The target is an IPT/TIG domain-containing protein from Nocardia, and the sequence used here may represent a single domain of it. The binder is a nanobody (VHH) of 117 residues, numbered sequentially along the chain rather than by an antibody scheme.

Target sequence: MESAGPQSESGHLPVQRKNLHRTRRHRPTITSISPTSGPTTGGNSVTISGAGFTGPLTVRFGSTATTFTIDSATQITAVAPGGSGAMQVTVTGSGGTSNGLTYTYV

Starting nanobody sequence: QVQLQESGGGLVQAGGSLRLSCAASGSGLNLDARGWYRQAPGKQRELVAVIFGKYIHYADSVKGRFTISRDNAKNTVYLQMDSLRPEDTAVYYCNAQDLARFAYPYWGQGTQVTVSS

Here is the predicted structure of the unmutated complex.
Amino acid sequence: MESAGPQSESGHLPVQRKNLHRTRRHRPTITSISPTSGPTTGGNSVTISGAGFTGPLTVRFGSTATTFTIDSATQITAVAPGGSGAMQVTVTGSGGTSNGLTYTYV
Amino acid sequence: QVQLQESGGGLVQAGGSLRLSCAASGSGLNLDARGWYRQAPGKQRELVAVIFGKYIHYADSVKGRFTISRDNAKNTVYLQMDSLRPEDTAVYYCNAQDLARFAYPYWGQGTQVTVSS
Repeated sequence: MESAGPQSESGHLPVQRKNLHRTRRHRPTITSISPTSGPTTGGNSVTISGAGFTGPLTVRFGSTATTFTIDSATQITAVAPGGSGAMQVTVTGSGGTSNGLTYTYV
Repeated sequence: QVQLQESGGGLVQAGGSLRLSCAASGSGLNLDARGWYRQAPGKQRELVAVIFGKYIHYADSVKGRFTISRDNAKNTVYLQMDSLRPEDTAVYYCNAQDLARFAYPYWGQGTQVTVSS
């Protein structure tokens, strides 16, 4: 597996990235998260399943970015941050932000 | 570019202690999240401990025995490992992540911890 590092060129994209808003890149999608709830203090692991988990990413619970590992193109393991209420979990890559799935703080 | 260097691994008797260090270097660093993972032969890499902001999490298998801490002035995180068991034998990797940016997590090259009975 192990492909070239992050500075691997995506430059076979012909033109400049201006493009970005009009150019269709593969945005990530999320199909499930487990667990779907956890303590308001956070710190627990949440497995995010989906597609398009390639390239540099961010993971957010609501507006709060958190730490994660990319397990594969279809799985991320994130650490839930502290929070309250119900928050949308999203993954953002160069192609945009995924759909959200609800994580409930209890 | 960020580089992480682990140190402090070695051979230790069961019941003993080790303290691992992970120093970060590079330019323009804003490493919000720091963690320790481990990989035993033939197994998948697993989370051991992570710290970001005020949040700390430990894997169930190490809770109560391991303590993660960090010294932001030295850009260094530590893993204090007490009451070590043979099943803690693994290569321990630190990682770091800039949560304000669109980035891959950075990884160190690993340090071996071997716990003998």

The site on the target combines strand residues (Gly43, Thr58, Phe68, Thr69, Ile70, Val79 and Ala80) with loop residues (Thr41, Gly42, Gly55 to Leu57, Ala65 to Thr67, Pro81 and Gly82). This surface is uncharged and rich in threonine, glycine and proline. All structures and outcomes described here are computed, and none has been measured.

In the starting model, nanobody CDR2 lies over target Thr66, Thr67, Val79, Pro81, Gly82 and Gly43. CDR3 reaches from target Ala65 to Phe68 across to Gly55, Pro56, Thr58, Thr92 and Gly93. The nanobody's framework residues Tyr37 and Trp107 rest against target Thr69. Each mutant is made from the baseline, meaning the best design up to that point, and compared with it.

The CDR1 change A33D is predicted to destabilize the complex. Nanobody Ala33 only grazes target Thr67, and the mutant yields no reliable model of binding. A likely reason is that aspartate puts a charge where it is partly shielded from water and has no opposite charge on the target to pair with.

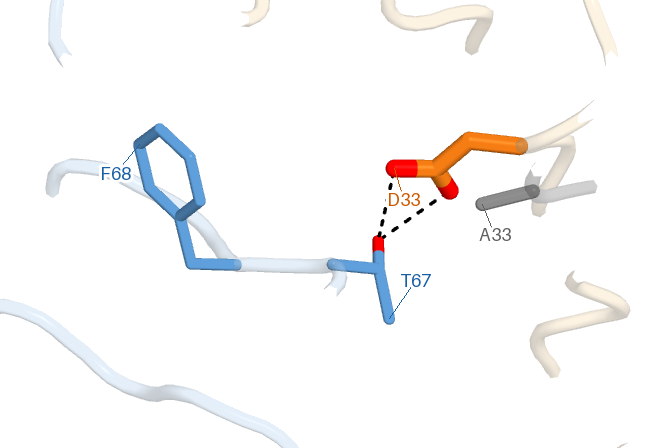
A33D near target Thr67 and Phe68, with the old side chain in gray, the new one in orange and target residues in blue. Only one of the repeated predictions is pictured each time, with dashes for its possible hydrogen bonds; the discussion ignores those that don't recur across predictions.

Y104F, in CDR3, leaves predicted stability about the same and is not retained. Nanobody Tyr104 lies against target Gly55 and Pro56 and hydrogen bonds to the Gly55 backbone. Phenylalanine loses that bond, keeps the packing and adds target Ile70, while nanobody Val50 loses contact with target Val79. The hydroxyl appears dispensable, perhaps because nonpolar contact compensates.

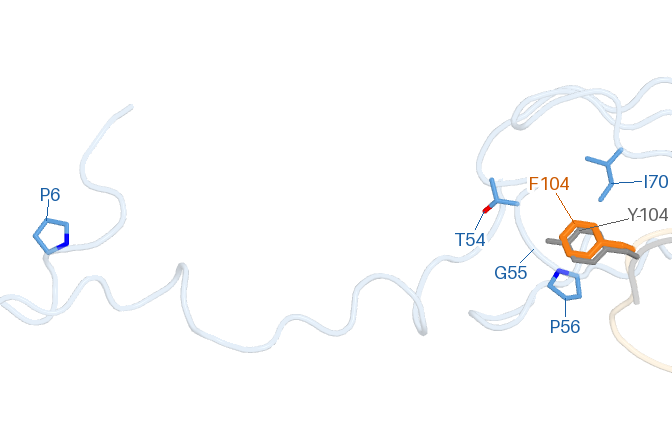
Y104F with target Thr54, Gly55, Pro56 and Ile70.

F52D, in CDR2, is predicted to destabilize the complex. The ring of nanobody Phe52 covers target Thr66, Thr67 and Pro81, whereas the aspartate mutant cannot be placed with confidence. A short, charged side chain is probably a poor cover for threonine methyl groups and a proline ring.

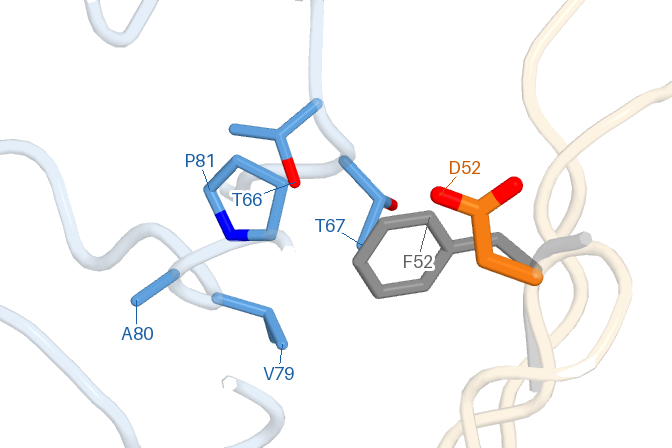
F52D, laid onto the baseline pose, with target Thr66, Thr67, Val79 and Pro81.

Destabilization is also predicted for L99R, in CDR3. Nanobody Leu99 sits against target Ala65 and Thr66, and with arginine the binding arrangement becomes uncertain. These small, neutral residues may suit a compact side chain better than a long, charged one.

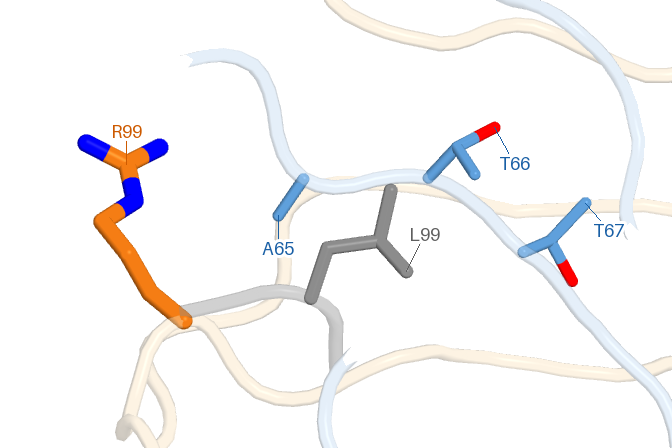
L99R with target Ala65, Thr66 and Thr67.

The A103P mutant is predicted to form a less stable complex. Nanobody Ala103, in CDR3, makes only glancing contact with target Pro56, Leu57 and Phe68, and no dependable model emerges with proline. Proline removes the backbone NH and restricts backbone angles, either of which could disturb a loop running this close to the target.

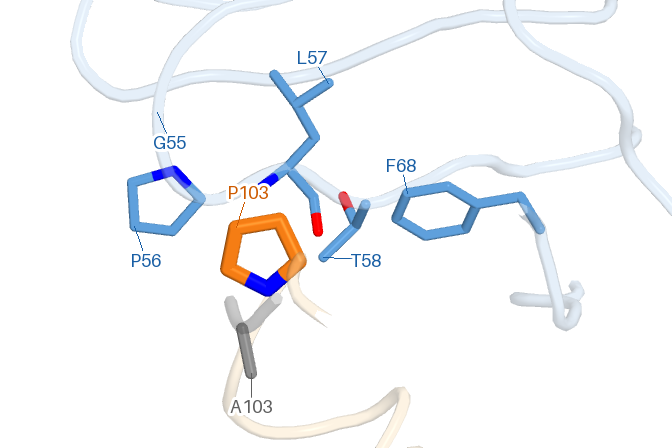
A103P, laid onto the baseline pose, with target Pro56, Leu57 and Phe68.

The combination L99N/Y104F/P105K is predicted to destabilize the complex. In the baseline, nanobody Leu99 meets target Ala65 and Thr66, Tyr104 meets target Gly55 and Pro56, and Pro105 brushes target Phe68. The mutant's contacts cannot be assigned reliably. Because Y104F alone is neutral, the polar replacement at 99 and the loss of proline at 105 are the likelier causes, but their effects cannot be separated.

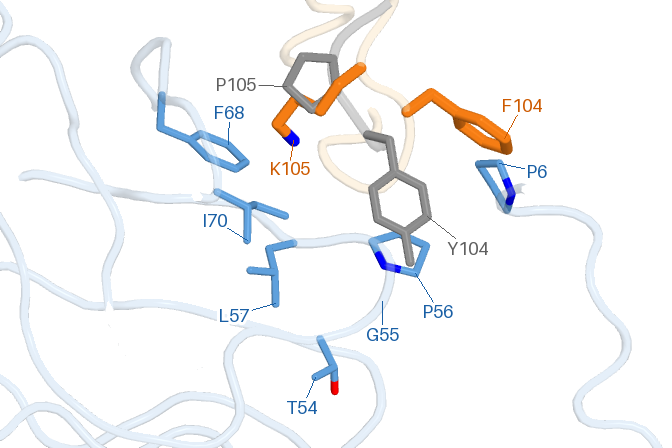
The Y104F/P105K changes, laid onto the baseline pose, with target Gly55, Pro56, Phe68 and Ile70.

Q97R lowers the predicted stability of the complex. Nanobody Gln97, in CDR3, lies against target Thr67 and Phe68 and hydrogen bonds to Thr67 and the Phe68 backbone. The arginine mutant has no well-defined binding mode. A glutamine amide both donates and accepts hydrogen bonds, so a longer, charged side chain that only donates is unlikely to reproduce this arrangement.

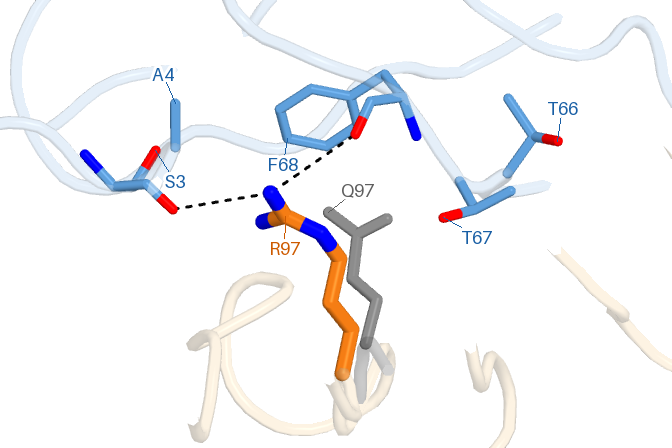
Q97R with target Thr66, Thr67 and Phe68.

L99M is predicted to destabilize the complex. Methionine is nonpolar like the leucine that contacts target Ala65 and Thr66, yet this mutant also lacks a trustworthy model. Charge therefore cannot be the whole explanation at nanobody position 99. The branched, less flexible shape of leucine may be what fits.

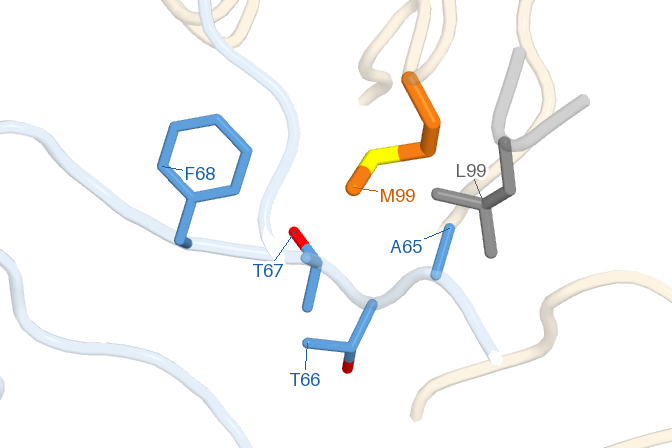
L99M with target Ala65, Thr66, Thr67 and Phe68.

For P105Y, in CDR3, the prediction is a destabilized complex. Nanobody Pro105 makes only marginal contact with target Phe68, and the tyrosine mutant's placement is uncertain. So small a contact does not explain the outcome. Proline may instead hold the loop in shape, or there may be no room for a large ring.

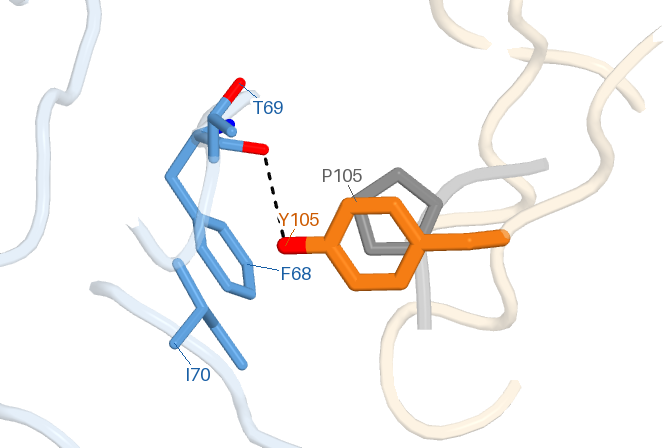
P105Y with target Phe68, Thr69 and Ile70.

F102Y has little effect on predicted stability, and the baseline stays as it is. Nanobody Phe102, in CDR3, touches target Pro56, Thr58, Thr92 and Gly93. Tyrosine exchanges Thr58 for Ser94 and hydrogen bonds to the Gly93 backbone, while nanobody Val50 loses target Val79. The new bond brings no net benefit, possibly because it merely replaces bonds to water.

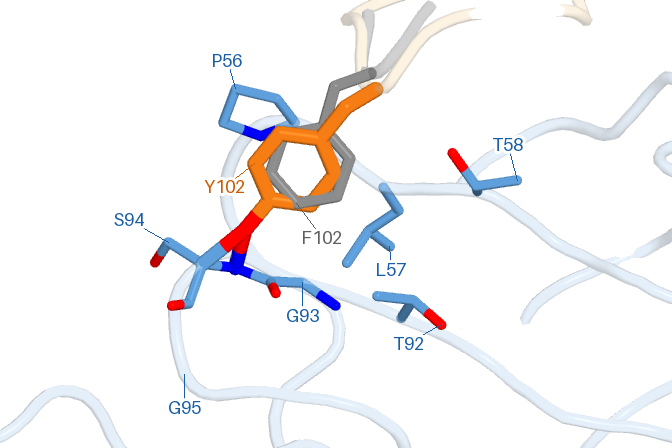
F102Y with target Pro56, Thr58, Thr92, Gly93 and Ser94.

A103S is predicted to stabilize the complex and becomes the new baseline. Where nanobody Ala103 only skims the target, Ser103 forms a backbone-to-backbone hydrogen bond with target Leu57, and nanobody Phe102 gains contact with the same leucine. The bond does not use the serine hydroxyl, so serine probably acts indirectly, by favoring a loop conformation that brings the two backbones together.

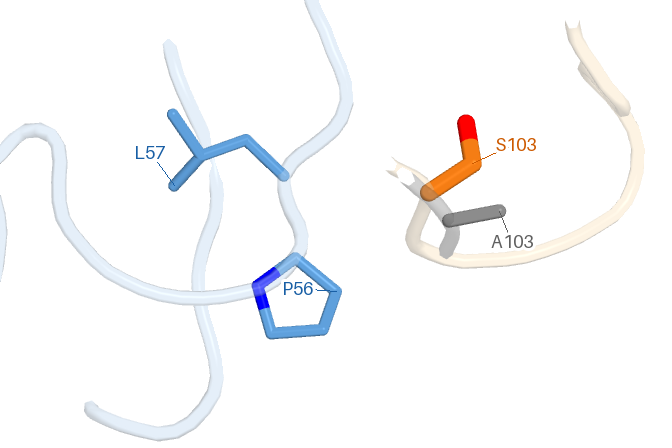
A103S with target Pro56 and Leu57.

S103G is predicted to destabilize the complex strongly. The baseline pairs nanobody Ser103 with the backbone of target Leu57, whereas glycine gives no credible bound model. Glycine has the backbone atoms needed for the bond, but its flexibility probably makes the required conformation harder to hold. Together with the alanine and proline results, this suggests that position 103 controls local backbone geometry.

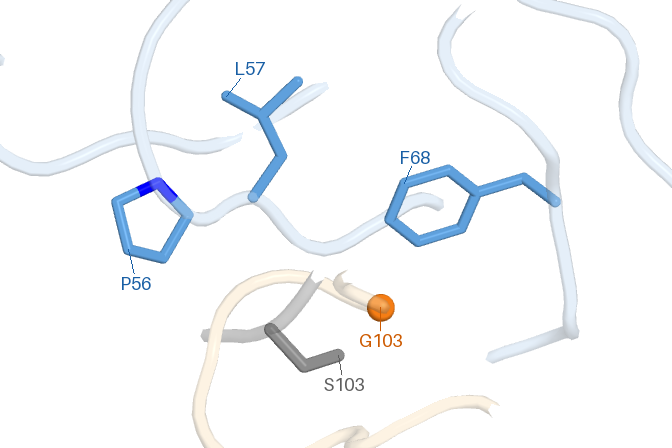
S103G, laid onto the baseline pose, with target Pro56, Leu57 and Phe68.

F102P is predicted to stabilize the complex and is carried forward. Nanobody Pro102 keeps the contacts with target Pro56 and Leu57 but gives up those that phenylalanine makes with Thr58, Thr92 and Gly93. A smaller footprint does not itself explain a gain. Proline plausibly stiffens CDR3 next to the backbone bond at Ser103 while still offering a nonpolar ring to the target.

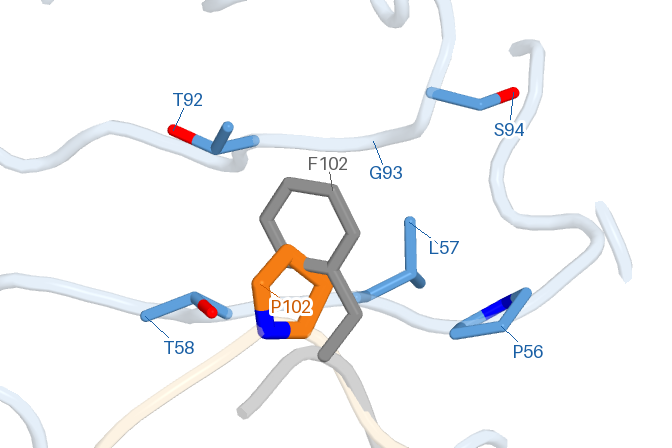
F102P with target Pro56, Leu57, Thr58, Thr92 and Gly93.

A large destabilization is predicted for P102F/S103A/P105D. The baseline contacts of nanobody Pro102 and Ser103 with target Pro56 and Leu57 give way to an uncertain binding mode. This mutant reverses both retained changes and places a charge near target Phe68. It differs from the starting nanobody only by P105D, which suggests that this change is harmful in its own right, although its share of the drop from the baseline is unknown.

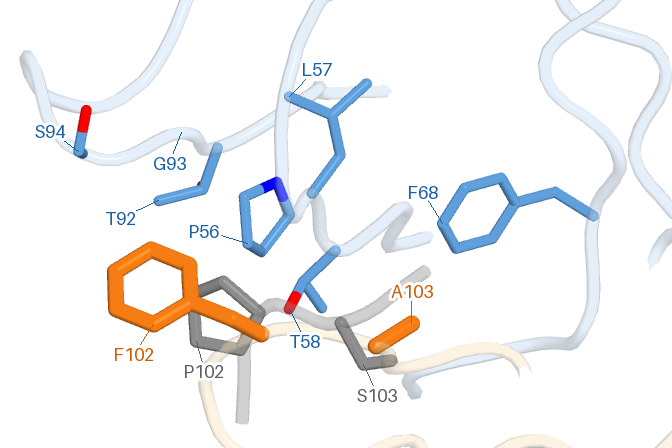
The P102F/S103A changes with target Pro56, Leu57, Thr58 and Phe68.

F52Y is predicted to destabilize the complex markedly. In the current baseline, nanobody Phe52 rests on target Thr66 and Thr67. Tyrosine forms a hydrogen bond to Thr66 but loses the packing against both threonines. Accommodating the hydroxyl may displace the ring, in which case the bond is a poor exchange for close nonpolar contact.

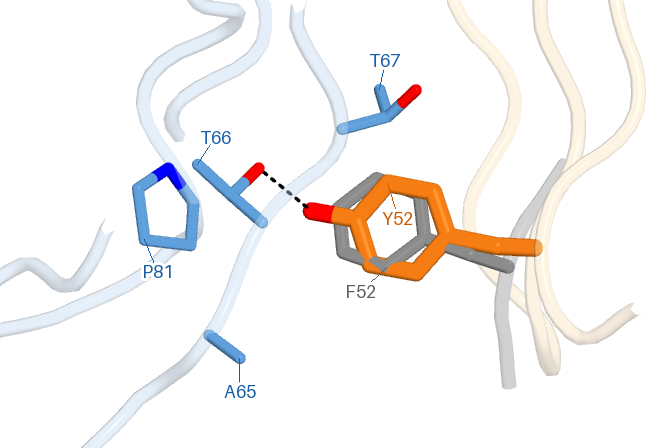
F52Y with target Ala65, Thr66, Thr67 and Pro81.

F52M is predicted to stabilize the complex, and this mutant replaces the baseline. Nanobody Met52 covers target Thr66 and Thr67 as phenylalanine does. In the framework, nanobody Leu47 gains contact with target Val79 and Tyr37 loses target Thr69. The flexible, nonpolar side chain may let this face settle more comfortably, an interpretation consistent with the losses seen for the more polar aspartate and tyrosine.

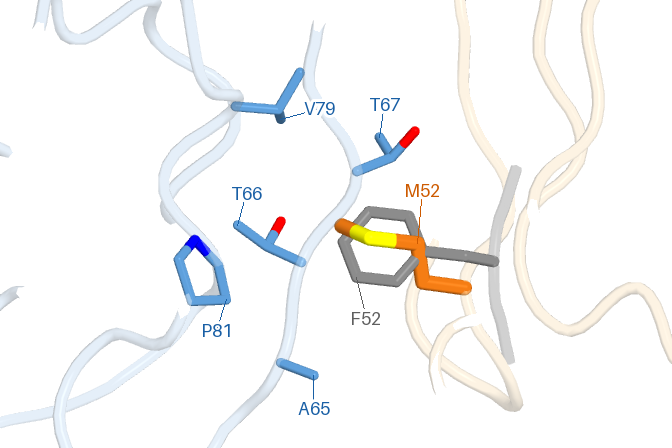
F52M with target Thr66, Thr67, Val79 and Pro81.

The combination K54E/H57Y/Y104L is predicted to stabilize the complex and is retained. Nanobody position 54, in CDR2, has no persistent target contact as either lysine or glutamate. Nanobody His57, also in CDR2, lies against target Gly42 and Gly43 and hydrogen bonds to their backbones. Tyr57 keeps that packing, extends it to target Pro81 and bonds to the Gly82 backbone instead. Glycine-rich surfaces leave the backbone exposed, which can suit a flat ring with a polar tip.

In the same mutant, nanobody Leu104 keeps the tyrosine's contacts with target Gly55, Pro56 and Ile70 without the hydrogen bond to Gly55, and nanobody Tyr37 regains target Thr69. None of the three changes is tested alone, so the gain belongs to the set.

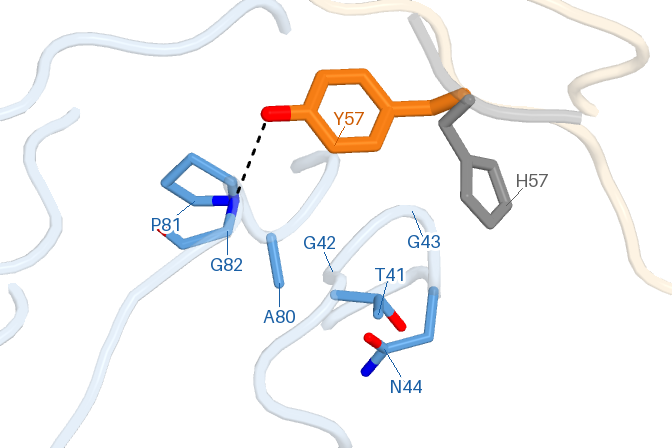
The H57Y change with target Gly42, Gly43, Pro81 and Gly82.

This last mutant is the best design overall. It carries F52M/K54E/H57Y/F102P/A103S/Y104L, has a confidently modelled interface and is predicted to form a far more stable complex than the starting nanobody.

Final nanobody sequence: QVQLQESGGGLVQAGGSLRLSCAASGSGLNLDARGWYRQAPGKQRELVAVIMGEYIYYADSVKGRFTISRDNAKNTVYLQMDSLRPEDTAVYYCNAQDLARPSLPYWGQGTQVTVSS

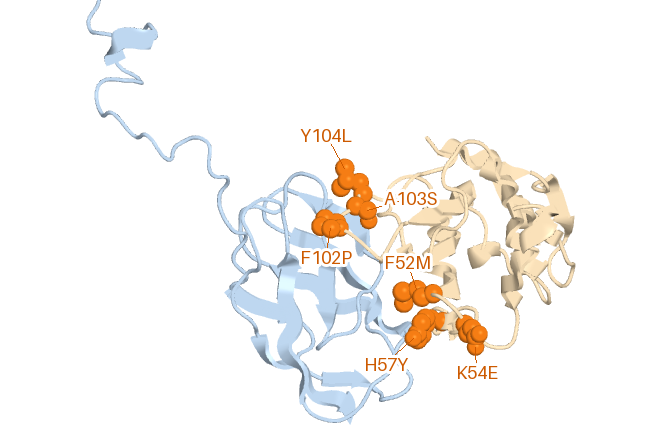
The final complex, with the target in pale blue, the nanobody in pale orange and the side chains that differ from the start as orange spheres.

For this target, the predictions favor close, mostly nonpolar packing with a few well-placed hydrogen bonds, largely to the backbone. At the center, they favor nanobody Gln97 bonding to target Thr67 and the Phe68 backbone, Leu99 against target Ala65 to Thr67, and a flexible nonpolar side chain, Met52, over target Thr66, Thr67 and Val79. Along target Pro56 and Leu57, they favor Pro102 and Ser103, which appear to position the nanobody backbone for pairing, with Pro105 left in place. Nanobody position 104 accepts a hydrophobic side chain against target Gly55, Pro56 and Ile70 and does not appear to need a hydroxyl. Nanobody Tyr57 covers target Gly42, Gly43, Pro81 and Gly82, although it is supported only as part of a combination. Framework Tyr37 and Trp107 on target Thr69, and Leu47 on target Val79, complete the interface but are not varied.

The predictions argue against charged side chains at nanobody positions 33, 52, 97, 99 and 105, against tyrosine at 52 or 105, against methionine at 99, and against glycine or proline at 103. They also give no general reward for an added hydrogen bond or a larger contact area, and on this uncharged surface they appear to favor side-chain fit and a well-supported CDR3 conformation.